Designing an antibody against a probable dihydroxyacetone kinase regulator

How does one binding surface satisfy oily side chains and charges of both signs at once? That is the problem at this largely helical site, where aromatic rings and leucines lie among acids, bases and asparagines. A binder has to cover the nonpolar parts without stranding polar groups or pushing like charges together.

The target is a probable dihydroxyacetone kinase regulator from Bacillota, and its sequence may represent just one domain: MEKERITTTMTKRALAASLKKLMNQKALDKISIREIVEDCGVNRKTFYYHFTNIYDLLNWMFEDEAIEPVRKYDYLTEYDEVVRFAINYVEENEHVVSSAINALGRDELKKFFYNNFIENMRKIVDDISKEMVIPEDYKDFLIDFYTDSFASLLTNWTHNKDKNDKEKYIEYISITLFEGIRPDLERTHEHFANK

The starting binder is an antibody Fv, with a heavy (VH) and a light (VL) variable domain: VH: QVQLVESGGGVVQPGRSLRLSCAASGFTIGEVTMHWIRQSPGKGLEWVAIIFAGDDVTYYADSVKGRFTISRDNSKNTLYLQMNSLRAEDTAVYYCAKVLEEKFFSGRGMDVWGQGTTVTVSS VL: DIQMTQSPSTLSTSVGDRVTITCRASQSIGNNLAWYQQKPGKAPKLLIYKAHILHSGVPSRFSGSGSGTEFTLTISSLQPDDFATYYCQQLNPPLTFGQGTKLEIK

This is the structural model for those sequences.
């Protein structure tokens, strides 16, 4: 059981490393499962034990590399560290990210970030608003708005870096988006509590 | 539009064989990962077998391994479950299900299920 | 095999209530979890996949949360159509389901 879990993680990372290597050589939609498994020395059955297809592997790779390392942060108090890590990841992996955008479209990468940050955004909103009068549909709207904005800003970094200093970009995301959540909730609370 | 219809269930004695069919419409069965799942009052929902898109790689639950075989016929757009050496504990409603088709999220749930076919194994 | 344990097994509740159902995995499954709704005589219906992503056509009052070993399905304001049995499922072979949670009218 314990040995199998360690081997499982090592196998998944070997498959991801082979995918990354092949993405540097050719378009993502031209890469086959056969090429991946041959590169890392496993068989096709081993691939399918872990992943349904190449996009499933790519999704797992981004989760393991971009999302898992920031899971330890408190998004309410350490959001600037999360933003910094995410921007650094996109920058350091620009070739892989660009290949993913070319194959999948920008909207799919945005959905990836959205889906991976929405739970943390919900926790932030819930924590701040727990003693406030906020309609549930407004809470859902705000969670969606902030998560969608953050996902967009991350996805678009490569197009924005020529026009923006990285430290300023991180600072402005922190100020406008994350530090904006409490004032928005307070204004909403005052609106509905006075009814 | 997208639809799965199971057939081939019935009442059989222990040790006998039965073949279930799952006819697909609205999509090409060979391009989608497919499952068999069964449901009984004693065990609830239980996964039985999977066949992966494009490659026909298969996995089975330990309770059926060596007795059941999942397969498909792309020309008939039909999934099969060959059930050999049936036991009383195989008594259940059997469902086929297709996996959700999203690029990043392919393989992350079963979005279309058939209505089920009942298999009863009793002496 | 990864065991999936749901709680409660049965929940008596009223229209308009906030409902929370939990699912625990015997070992980490990351976010590889789906939630299903099943009504009597019908096949299960996918609600949520990847722990928190709402399937197309599912009302926004449903939400999922959790990762690793602890997962939650929440219905923010229960509607009459929501009385059913709910199952969680982990999606690594061999796939396993929770035992189900039946929502009953109080």
């Amino acid at each position: 059981m314990e040995k199998e879990r360690i081997t499982t993680t090592m196998t998944k990372r070997a498959l991801a490393a082979s995918l990354k290597k092949l993405m540097n050589q050719k378009a993502l939609d031209k890469i086959s499962i056969r090429e991946i498994v041959e590169d890392c020395g496993v068989n096709r059955k081993t691939f399918y034990y872990h992943f349904t297809n190449i996009y499933d592997l790519l999704n797992w790779m981004f989760e393991d590399e971009a999302i898992e390392p920031v899971r330890k942060y408190d998004y309410l108090t350490e959001y600037d560290e999360v933003v910094r890590f995410a921007i650094n990841y996109v920058e350091e992996n620009e070739h892989v990210v660009s290949s993913a955008i070319n194959a999948l479209g920008r909207d799919e990468l945005k959905k990836f970030f959205y889906n991976n940050f929405i739970e943390n955004m919900r926790k932030i909103v819930d924590d701040i608003s727990k003693e406030m009068v906020i309609p549930e549909d407004y809470k859902d709207f705000l969670i969606d708005f902030y998560t969608d904005s953050f996902a967009s800003l991350l996805t678009n970094w490569t197009h924005n870096k020529d026009k923006n200093d990285k430290e300023k970009y991180i600072e402005y995301i922190s100020i406008t988006l994350f530090e904006g959540i409490r004032p928005d909730l307070e204004r909403t609370h005052e609106h509905f509590a006075n009814k | 539009q997208v639809q799965l219809v199971e057939s081939g269930g019935g009442v059989v004695q222990p040790g006998r064989s039965l073949r279930l069919s799952c006819a697909a419409s609205g999509f090409t069965i060979g391009e989608v990962t497919m499952h068999w799942i069964r449901q009984s009052p004693g065990k609830g929902l239980e996964w039985v077998a999977i066949i992966f898109a494009g490659d026909d790689v298969t996995y089975y639950a330990d309770s059926v391994k060596g007795r059941f075989t999942i397969s498909r016929d792309n020309s008939k757009n039909t999934l099969y479950l060959q059930m050999n050496s049936l036991r009383a504990e195989d008594t259940a409603v059997y469902y086929c299900a297709k996996v959700l088709e999203e690029k990043f999220f392919s393989g992350r749930g079963m979005d279309v299920w058939g209505q089920g076919t009942t298999v009863t194994v009793s002496s | 095999d990864i065991q999936m344990t749901q709680s409660p097994s049965t929940l008596s509740t009223s229209v308009g209530d906030r409902v929370t159902i939990t699912c625990r995995a015997s070992q980490s499954i990351g976010n590889n979890l789906a939630w299903y709704q099943q009504k009597p005589g019908k096949a299960p219906k996918l609600l949520i996949y990847k722990a928190h992503i709402l399937h197309s056509g599912v009302p926004s009052r449903f939400s999922g949360s959790g990762s690793g070993t602890e997962f939650t399905l929440t219905i923010s304001s229960l509607q009459p159509d929501d009385f059913a049995t709910y199952y969680c499922q982990q999606l690594n072979p061999p796939l396993t389901f929770g035992q189900g949670t039946k929502l009953e009218i109080k």

All structures and outcomes here come from computation, and none has been measured in the laboratory. Numbering runs sequentially along each chain rather than following an antibody scheme. Binder residues are marked VH or VL, and unmarked residues belong to the target. Each trial is compared with the baseline, the best design up to that point.

At the start, CDR-H2 lies against Arg44, Lys45, Tyr48, Tyr49 and Thr52. From CDR-H3, VH Phe104 reaches a mostly nonpolar patch that includes Leu58, Phe62, Leu104 and Phe112. The light chain makes largely polar contacts, among them Glu63, Arg71, Asn115 and Glu119.

Trial 1. What happens when VL N31R puts a long, positive side chain into CDR-L1?

Result: The ranking hardly moves, and the baseline stays. VL Asn31 donates a hydrogen bond to Glu63. The arginine gives that up for a hydrogen bond to Asn116 and a salt bridge with Glu119, but it also comes close to the positive Arg71. Attraction and repulsion may roughly cancel.

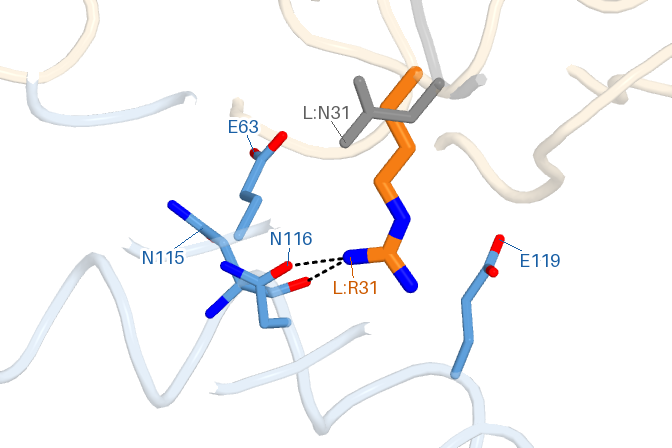
VL N31R near Glu63, Asn115, Asn116 and Glu119, with the old side chain in gray, the new one in orange and target residues in blue. The close-ups each come from a single predicted structure, whose polar contacts are dashed; a bond that most other predictions lack is treated as absent in the text.

Trial 2. How does VL H52N, which trades a ring for a small amide in CDR-L2, fare?

Result: It ranks better and becomes the baseline. VL His52 hydrogen-bonds to the backbone of Asn115 and rests against Asn115 and Ile118. Asparagine gives up the packing, keeps the backbone bond and adds a hydrogen bond to Glu119. Elsewhere, VH Lys103 settles against Tyr55, and VL Pro93 gains a backbone hydrogen bond to Tyr49. The amide seems to suit these polar neighbors better than the ring does.

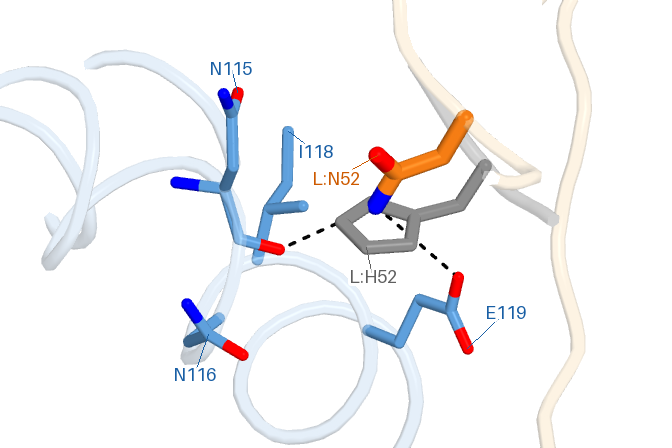
VL H52N with Asn115, Asn116, Ile118 and Glu119.

Trial 3. What comes of VH F105D, an acid in place of an aromatic ring in CDR-H3?

Result: The mutation is computed to be unfavorable and is dropped. VH Phe105 lies against Glu108, Lys111 and Phe112. Aspartate finds hydrogen bonds to Asn59 and Asn115, but abandons that packing and brings its negative charge near Glu108. VL Pro93 also loses touch with Tyr49. The new bonds apparently cannot pay for the lost nonpolar cover and the repulsion.

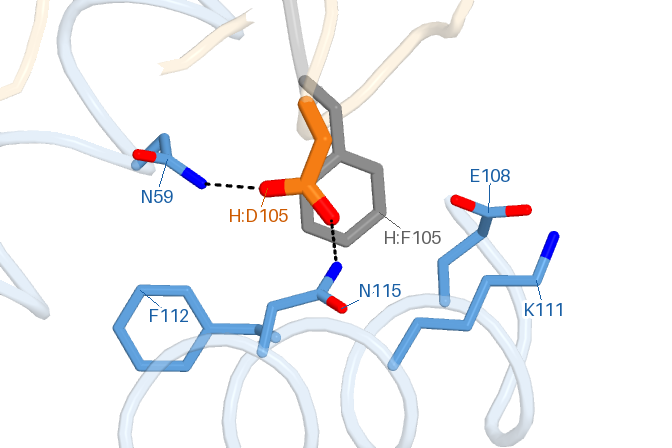
VH F105D among Asn59, Glu108, Lys111, Phe112 and Asn115.

Trial 4. What does a proline do in CDR-L3, through VL N92P?

Result: This design ranks worse and is set aside. VL Asn92 only grazes His50, and proline only grazes Tyr49, so direct contacts explain little. Farther away, VH Arg108 gains a salt bridge with Asp56 but loses its bond to the Tyr48 backbone, and VH Phe104 loses its backbone bond to Asn59. Proline restricts the chain, and placing one beside the two already in this loop may disturb how neighboring loops sit.

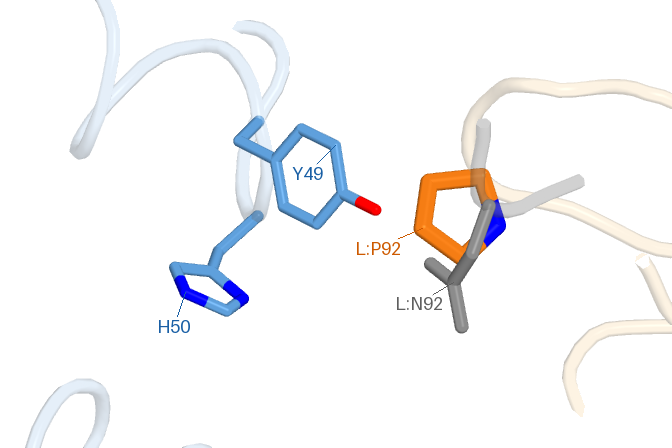
VL N92P beside Tyr49 and His50.

Trial 5. What does VL N31R do now that the baseline carries VL H52N?

Result: Here it is predicted to be helpful, and it is carried forward. The arginine turns the asparagine's hydrogen bond with Glu63 into a salt bridge, without the close approach to Arg71 seen in trial 1. VL Ile53 gains packing against Lys111, while VL Pro93 loses its backbone bond to Tyr49. Perhaps VL Asn52, by engaging Glu119, steers the arginine toward the other acid. The same mutation can fare differently once its surroundings change.

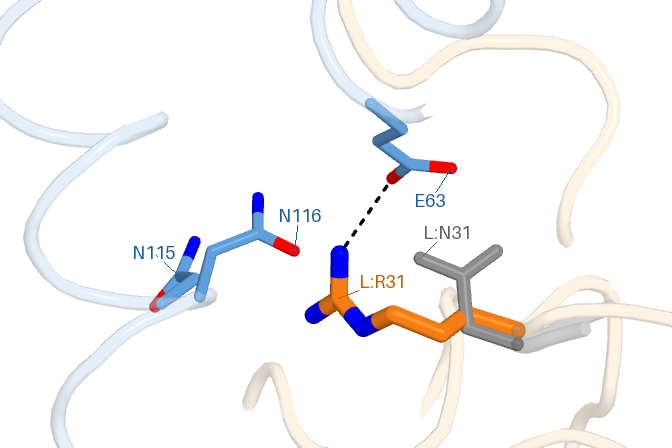
VL N31R with Glu63, Asn115 and Asn116.

Trial 6. Does the methyl group that VH G107A adds to CDR-H3 matter?

Result: It is predicted to be harmless but no improvement, so the glycine stays. VH Gly107 just brushes Thr52, and alanine makes no lasting contact. The methyl group seems to fit without finding anything to hold.

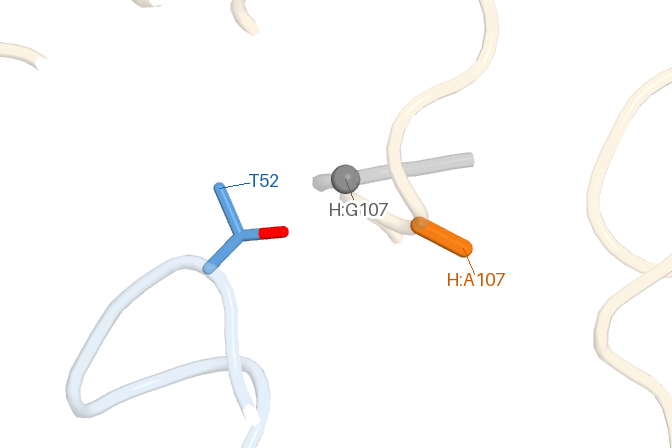
VH G107A near Thr52.

Trial 7. How do VH T58S/G107Y and VL N52D/N92K perform together?

Result: The combination ranks far worse and is discarded. In CDR-H2, VH Ser58 keeps the threonine's backbone bond to Lys45. VH Tyr107 adds packing against Phe51, Thr52 and Asp56, while VL Lys92, like the asparagine it replaces, has no stable partner. VL Asp52 loses the bonds to Asn115 and Glu119, as might be expected when a hydrogen-bond donor becomes an acid next to another acid. The bonds from VH Phe104 to Asn59 and from VL Ser67 to Arg71 also disappear. VL N52D is a plausible culprit, but the bulky tyrosine could also shift the fit, and no mutation here is isolated.

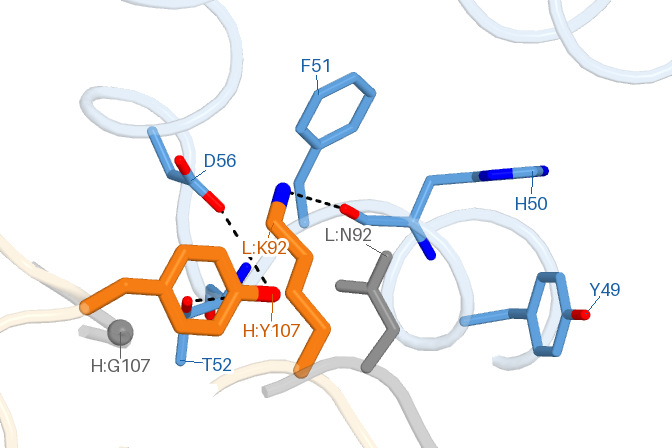
VH G107Y and VL N92K with Tyr49, His50, Phe51, Thr52 and Asp56.

Trial 8. What follows when VL N32Y brings an aromatic ring into CDR-L1?

Result: The change is computed to be favorable and joins the baseline. VL Asn32 has no lasting contact with the target. Tyrosine reaches across, lies against Asp56 and Trp60, and hydrogen-bonds to Asp56. VH Arg108 also gains bonds to the backbone of Tyr49 and His50, though VL Ile53 leaves Lys111. Tyrosine probably suits this spot because it offers a ring to the tryptophan and a hydroxyl to the acid.

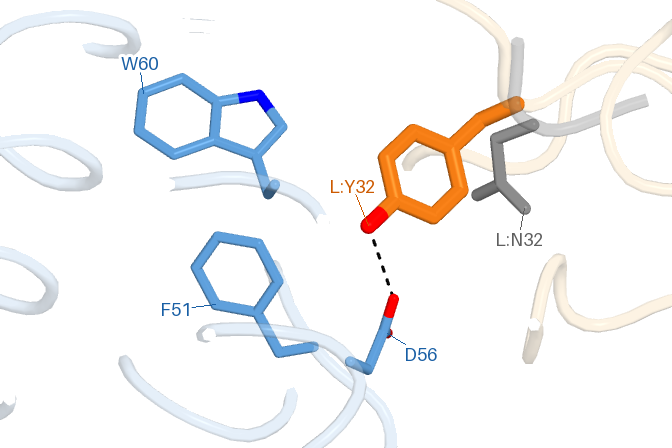
VL N32Y with Phe51, Asp56 and Trp60.

Trial 9. And if that position holds an acid, through VL Y32D?

Result: The design ranks worse, so the tyrosine remains. Aspartate keeps none of the contacts with Asp56 and Trp60. The heavy chain gains some contacts and loses others, including the backbone bond from VH Phe104 to Asn59. Neither asparagine nor aspartate engages the target from here, which suggests that reach and ring surface matter.

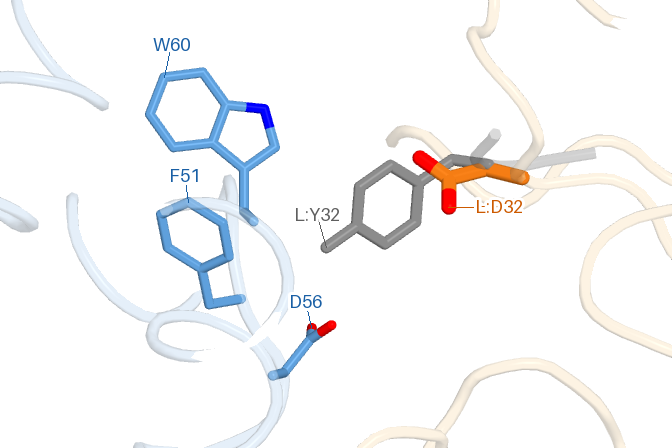
VL Y32D with Phe51, Asp56 and Trp60.

Trial 10. What is the effect of exchanging one ring for another in CDR-L2, with VL H55Y?

Result: It is computed to be neutral and is not adopted. Neither side chain holds a contact with the target, so the exchange has little to act on.

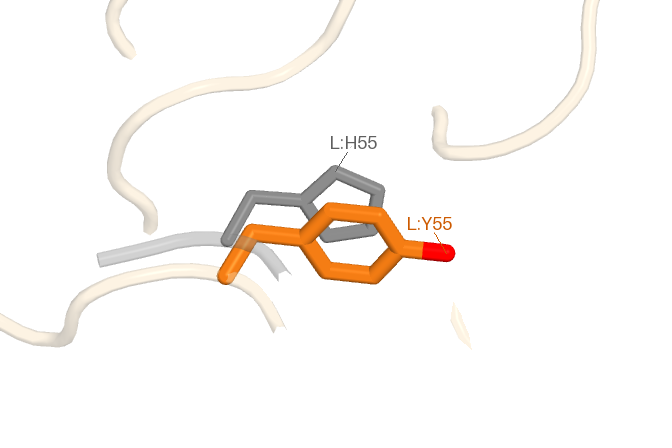
VL H55Y, with no target residue close enough to be drawn.

Trial 11. How does the design respond to VH L100G together with VL S28D/H55Y/P93M?

Result: It ranks better, and all four mutations enter the baseline. In CDR-L1, VL Asp28 forms a salt bridge with Arg71, where serine had no partner. VL Met93 keeps the proline's packing and backbone bond with Tyr49. VH position 100 and VL position 55 stay clear of the target before and after. CDR-H3 nonetheless rearranges its contacts: VH Glu102 pairs with Lys111 and the VH Gly107 backbone bonds to Thr52, while VH Arg108 loses bonds to Phe51 and Thr52.

The new charge pairs may contribute, as may extra flexibility from the glycine. VL H55Y made no difference alone, and the other mutations are not separated, so the credit belongs to the set.

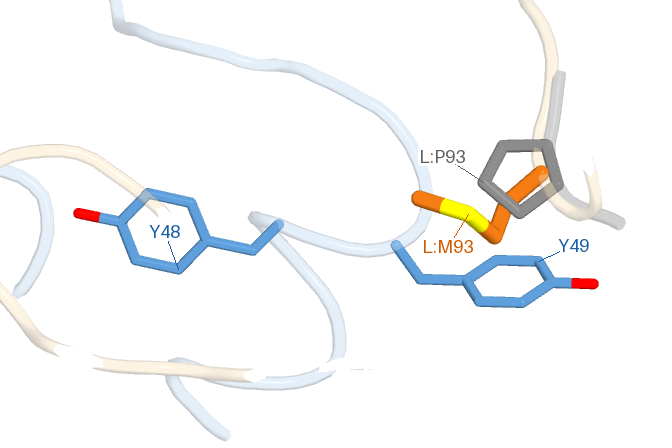
VL P93M beside Tyr48 and Tyr49.

Trial 12. What happens when VH F105V replaces the ring with a short, branched side chain?

Result: The mutation is predicted to be harmful and is not kept. Valine loses the packing against Lys111 and Phe112 and merely skims Asn59. Neighboring residues pick up some packing, but VH Gly107 loses its bond to Thr52, and VH Arg108 its bonds to the backbone of Tyr48 and Tyr49. Being nonpolar is apparently not enough if the side chain is too short.

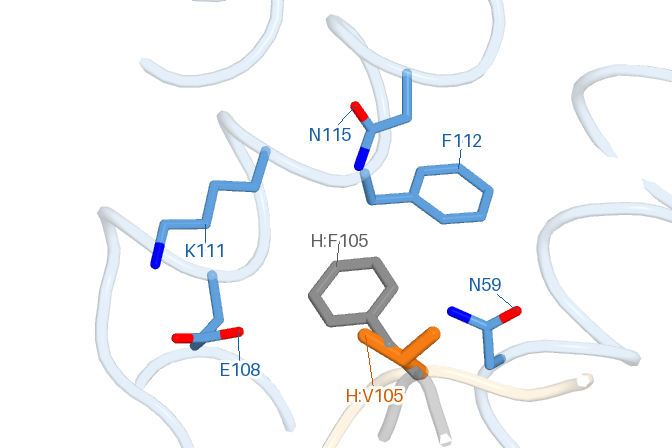
VH F105V among Asn59, Glu108, Lys111, Phe112 and Asn115.

Trial 13. How does the same position take leucine, in VH F105L?

Result: It ranks about level with the baseline, which is retained. Leucine covers Lys111 and Phe112 as phenylalanine does. VH Arg108 gains packing against Thr52 and Asp56, while the salt bridge from VH Glu102 and the bond from VH Gly107 lapse. Nonpolar reach seems to matter more here than aromatic character.

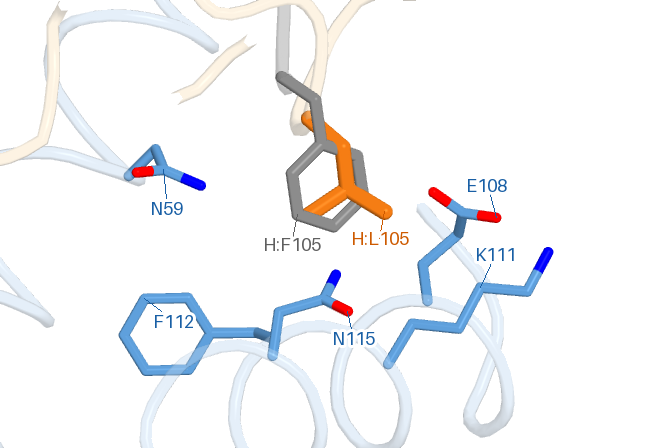
VH F105L among Asn59, Glu108, Lys111, Phe112 and Asn115.

Trial 14. What does shortening an acid in CDR-H3 do, as in VH E102D?

Result: The ranking is essentially unchanged, and the glutamate stays. Aspartate loses the salt bridge with Lys111 and sits near the like-charged Glu108. These contacts would suggest a penalty, so they do not explain the outcome. The salt bridge may simply be worth little.

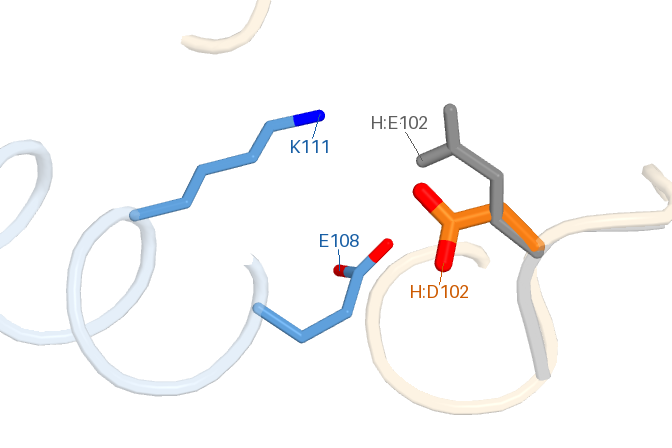
VH E102D with Glu108 and Lys111.

Trial 15. What does a large indole ring bring to CDR-L3, through VL N92W?

Result: The mutation is predicted to be harmless, with no gain, and is left out. In this baseline VL Asn92 hydrogen-bonds to Lys12. Tryptophan instead nestles against Lys12, His50, Phe51 and Trp60, while VH Glu102 and VH Gly107 lose their links to Lys111 and Thr52. The added packing may only offset the lost polar contacts.

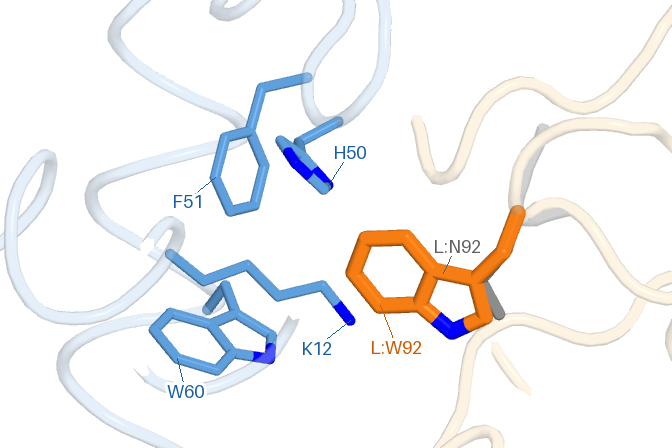
VL N92W with Lys12, His50, Phe51 and Trp60.

Trial 16. How does a flexible, unbranched side chain fare in CDR-H3, with VH F105M?

Result: It ranks much like the baseline and does not replace it. Methionine keeps contact with Phe112 and leans on Asn115 instead of Lys111. VH Arg108 gains a salt bridge with Asp56 but loses its bond to Tyr48, and the VH Glu102 and VH Gly107 links lapse again. At this position, the side chains that reach Phe112 hold their rank, whereas valine and aspartate do not.

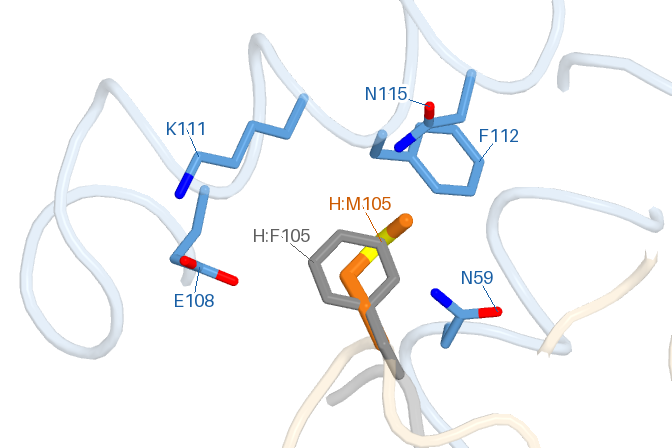
VH F105M among Asn59, Glu108, Lys111, Phe112 and Asn115.

The best design overall is the one from trial 11, carrying VH L100G and VL S28D/N31R/N32Y/H52N/H55Y/P93M. It ranks far better than the start, and its interface is predicted with confidence.

Its sequence is: VH: QVQLVESGGGVVQPGRSLRLSCAASGFTIGEVTMHWIRQSPGKGLEWVAIIFAGDDVTYYADSVKGRFTISRDNSKNTLYLQMNSLRAEDTAVYYCAKVGEEKFFSGRGMDVWGQGTTVTVSS VL: DIQMTQSPSTLSTSVGDRVTITCRASQDIGRYLAWYQQKPGKAPKLLIYKANILYSGVPSRFSGSGSGTEFTLTISSLQPDDFATYYCQQLNMPLTFGQGTKLEIK

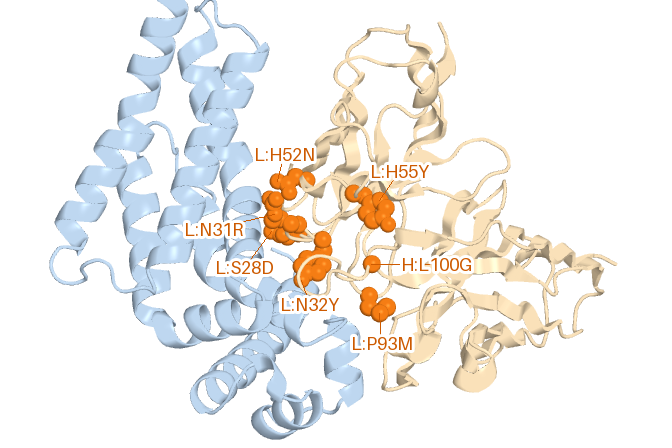
The whole final complex, with the target in pale blue, the binder in pale orange and side chains that differ from the start as orange spheres.

So what does this target want from a binder? The predictions favor a nonpolar center, with VH Phe104 against Leu58, Phe62, Leu104 and Phe112, and phenylalanine, leucine or methionine at VH 105 to reach Phe112. Beside it, CDR-H2 covers Lys45, Tyr48 and Tyr49, VH Asp55 pairs with Arg44, and VH Arg108 bonds to the backbone from Tyr48 to His50. Those supporting side chains and VH Phe104 are never varied, so their importance is inferred from contacts alone.

On the light chain, the predictions favor tyrosine at VL 32 for Asp56 and Trp60, and a neutral amide at VL 52 for Asn115 and Glu119. With that amide present, they favor arginine at VL 31, which joins VL Lys50 in pairing with Glu63. An acid at VL 28 complements Arg71, though its support comes only from a combined change.

The predictions disfavor valine or aspartate at VH 105, aspartate at VL 32 and proline at VL 92, and they give reason for caution about an acid at VL 52. Extra contact alone is not reliably rewarded, so each side chain is best matched to its neighbors in length, polarity and charge.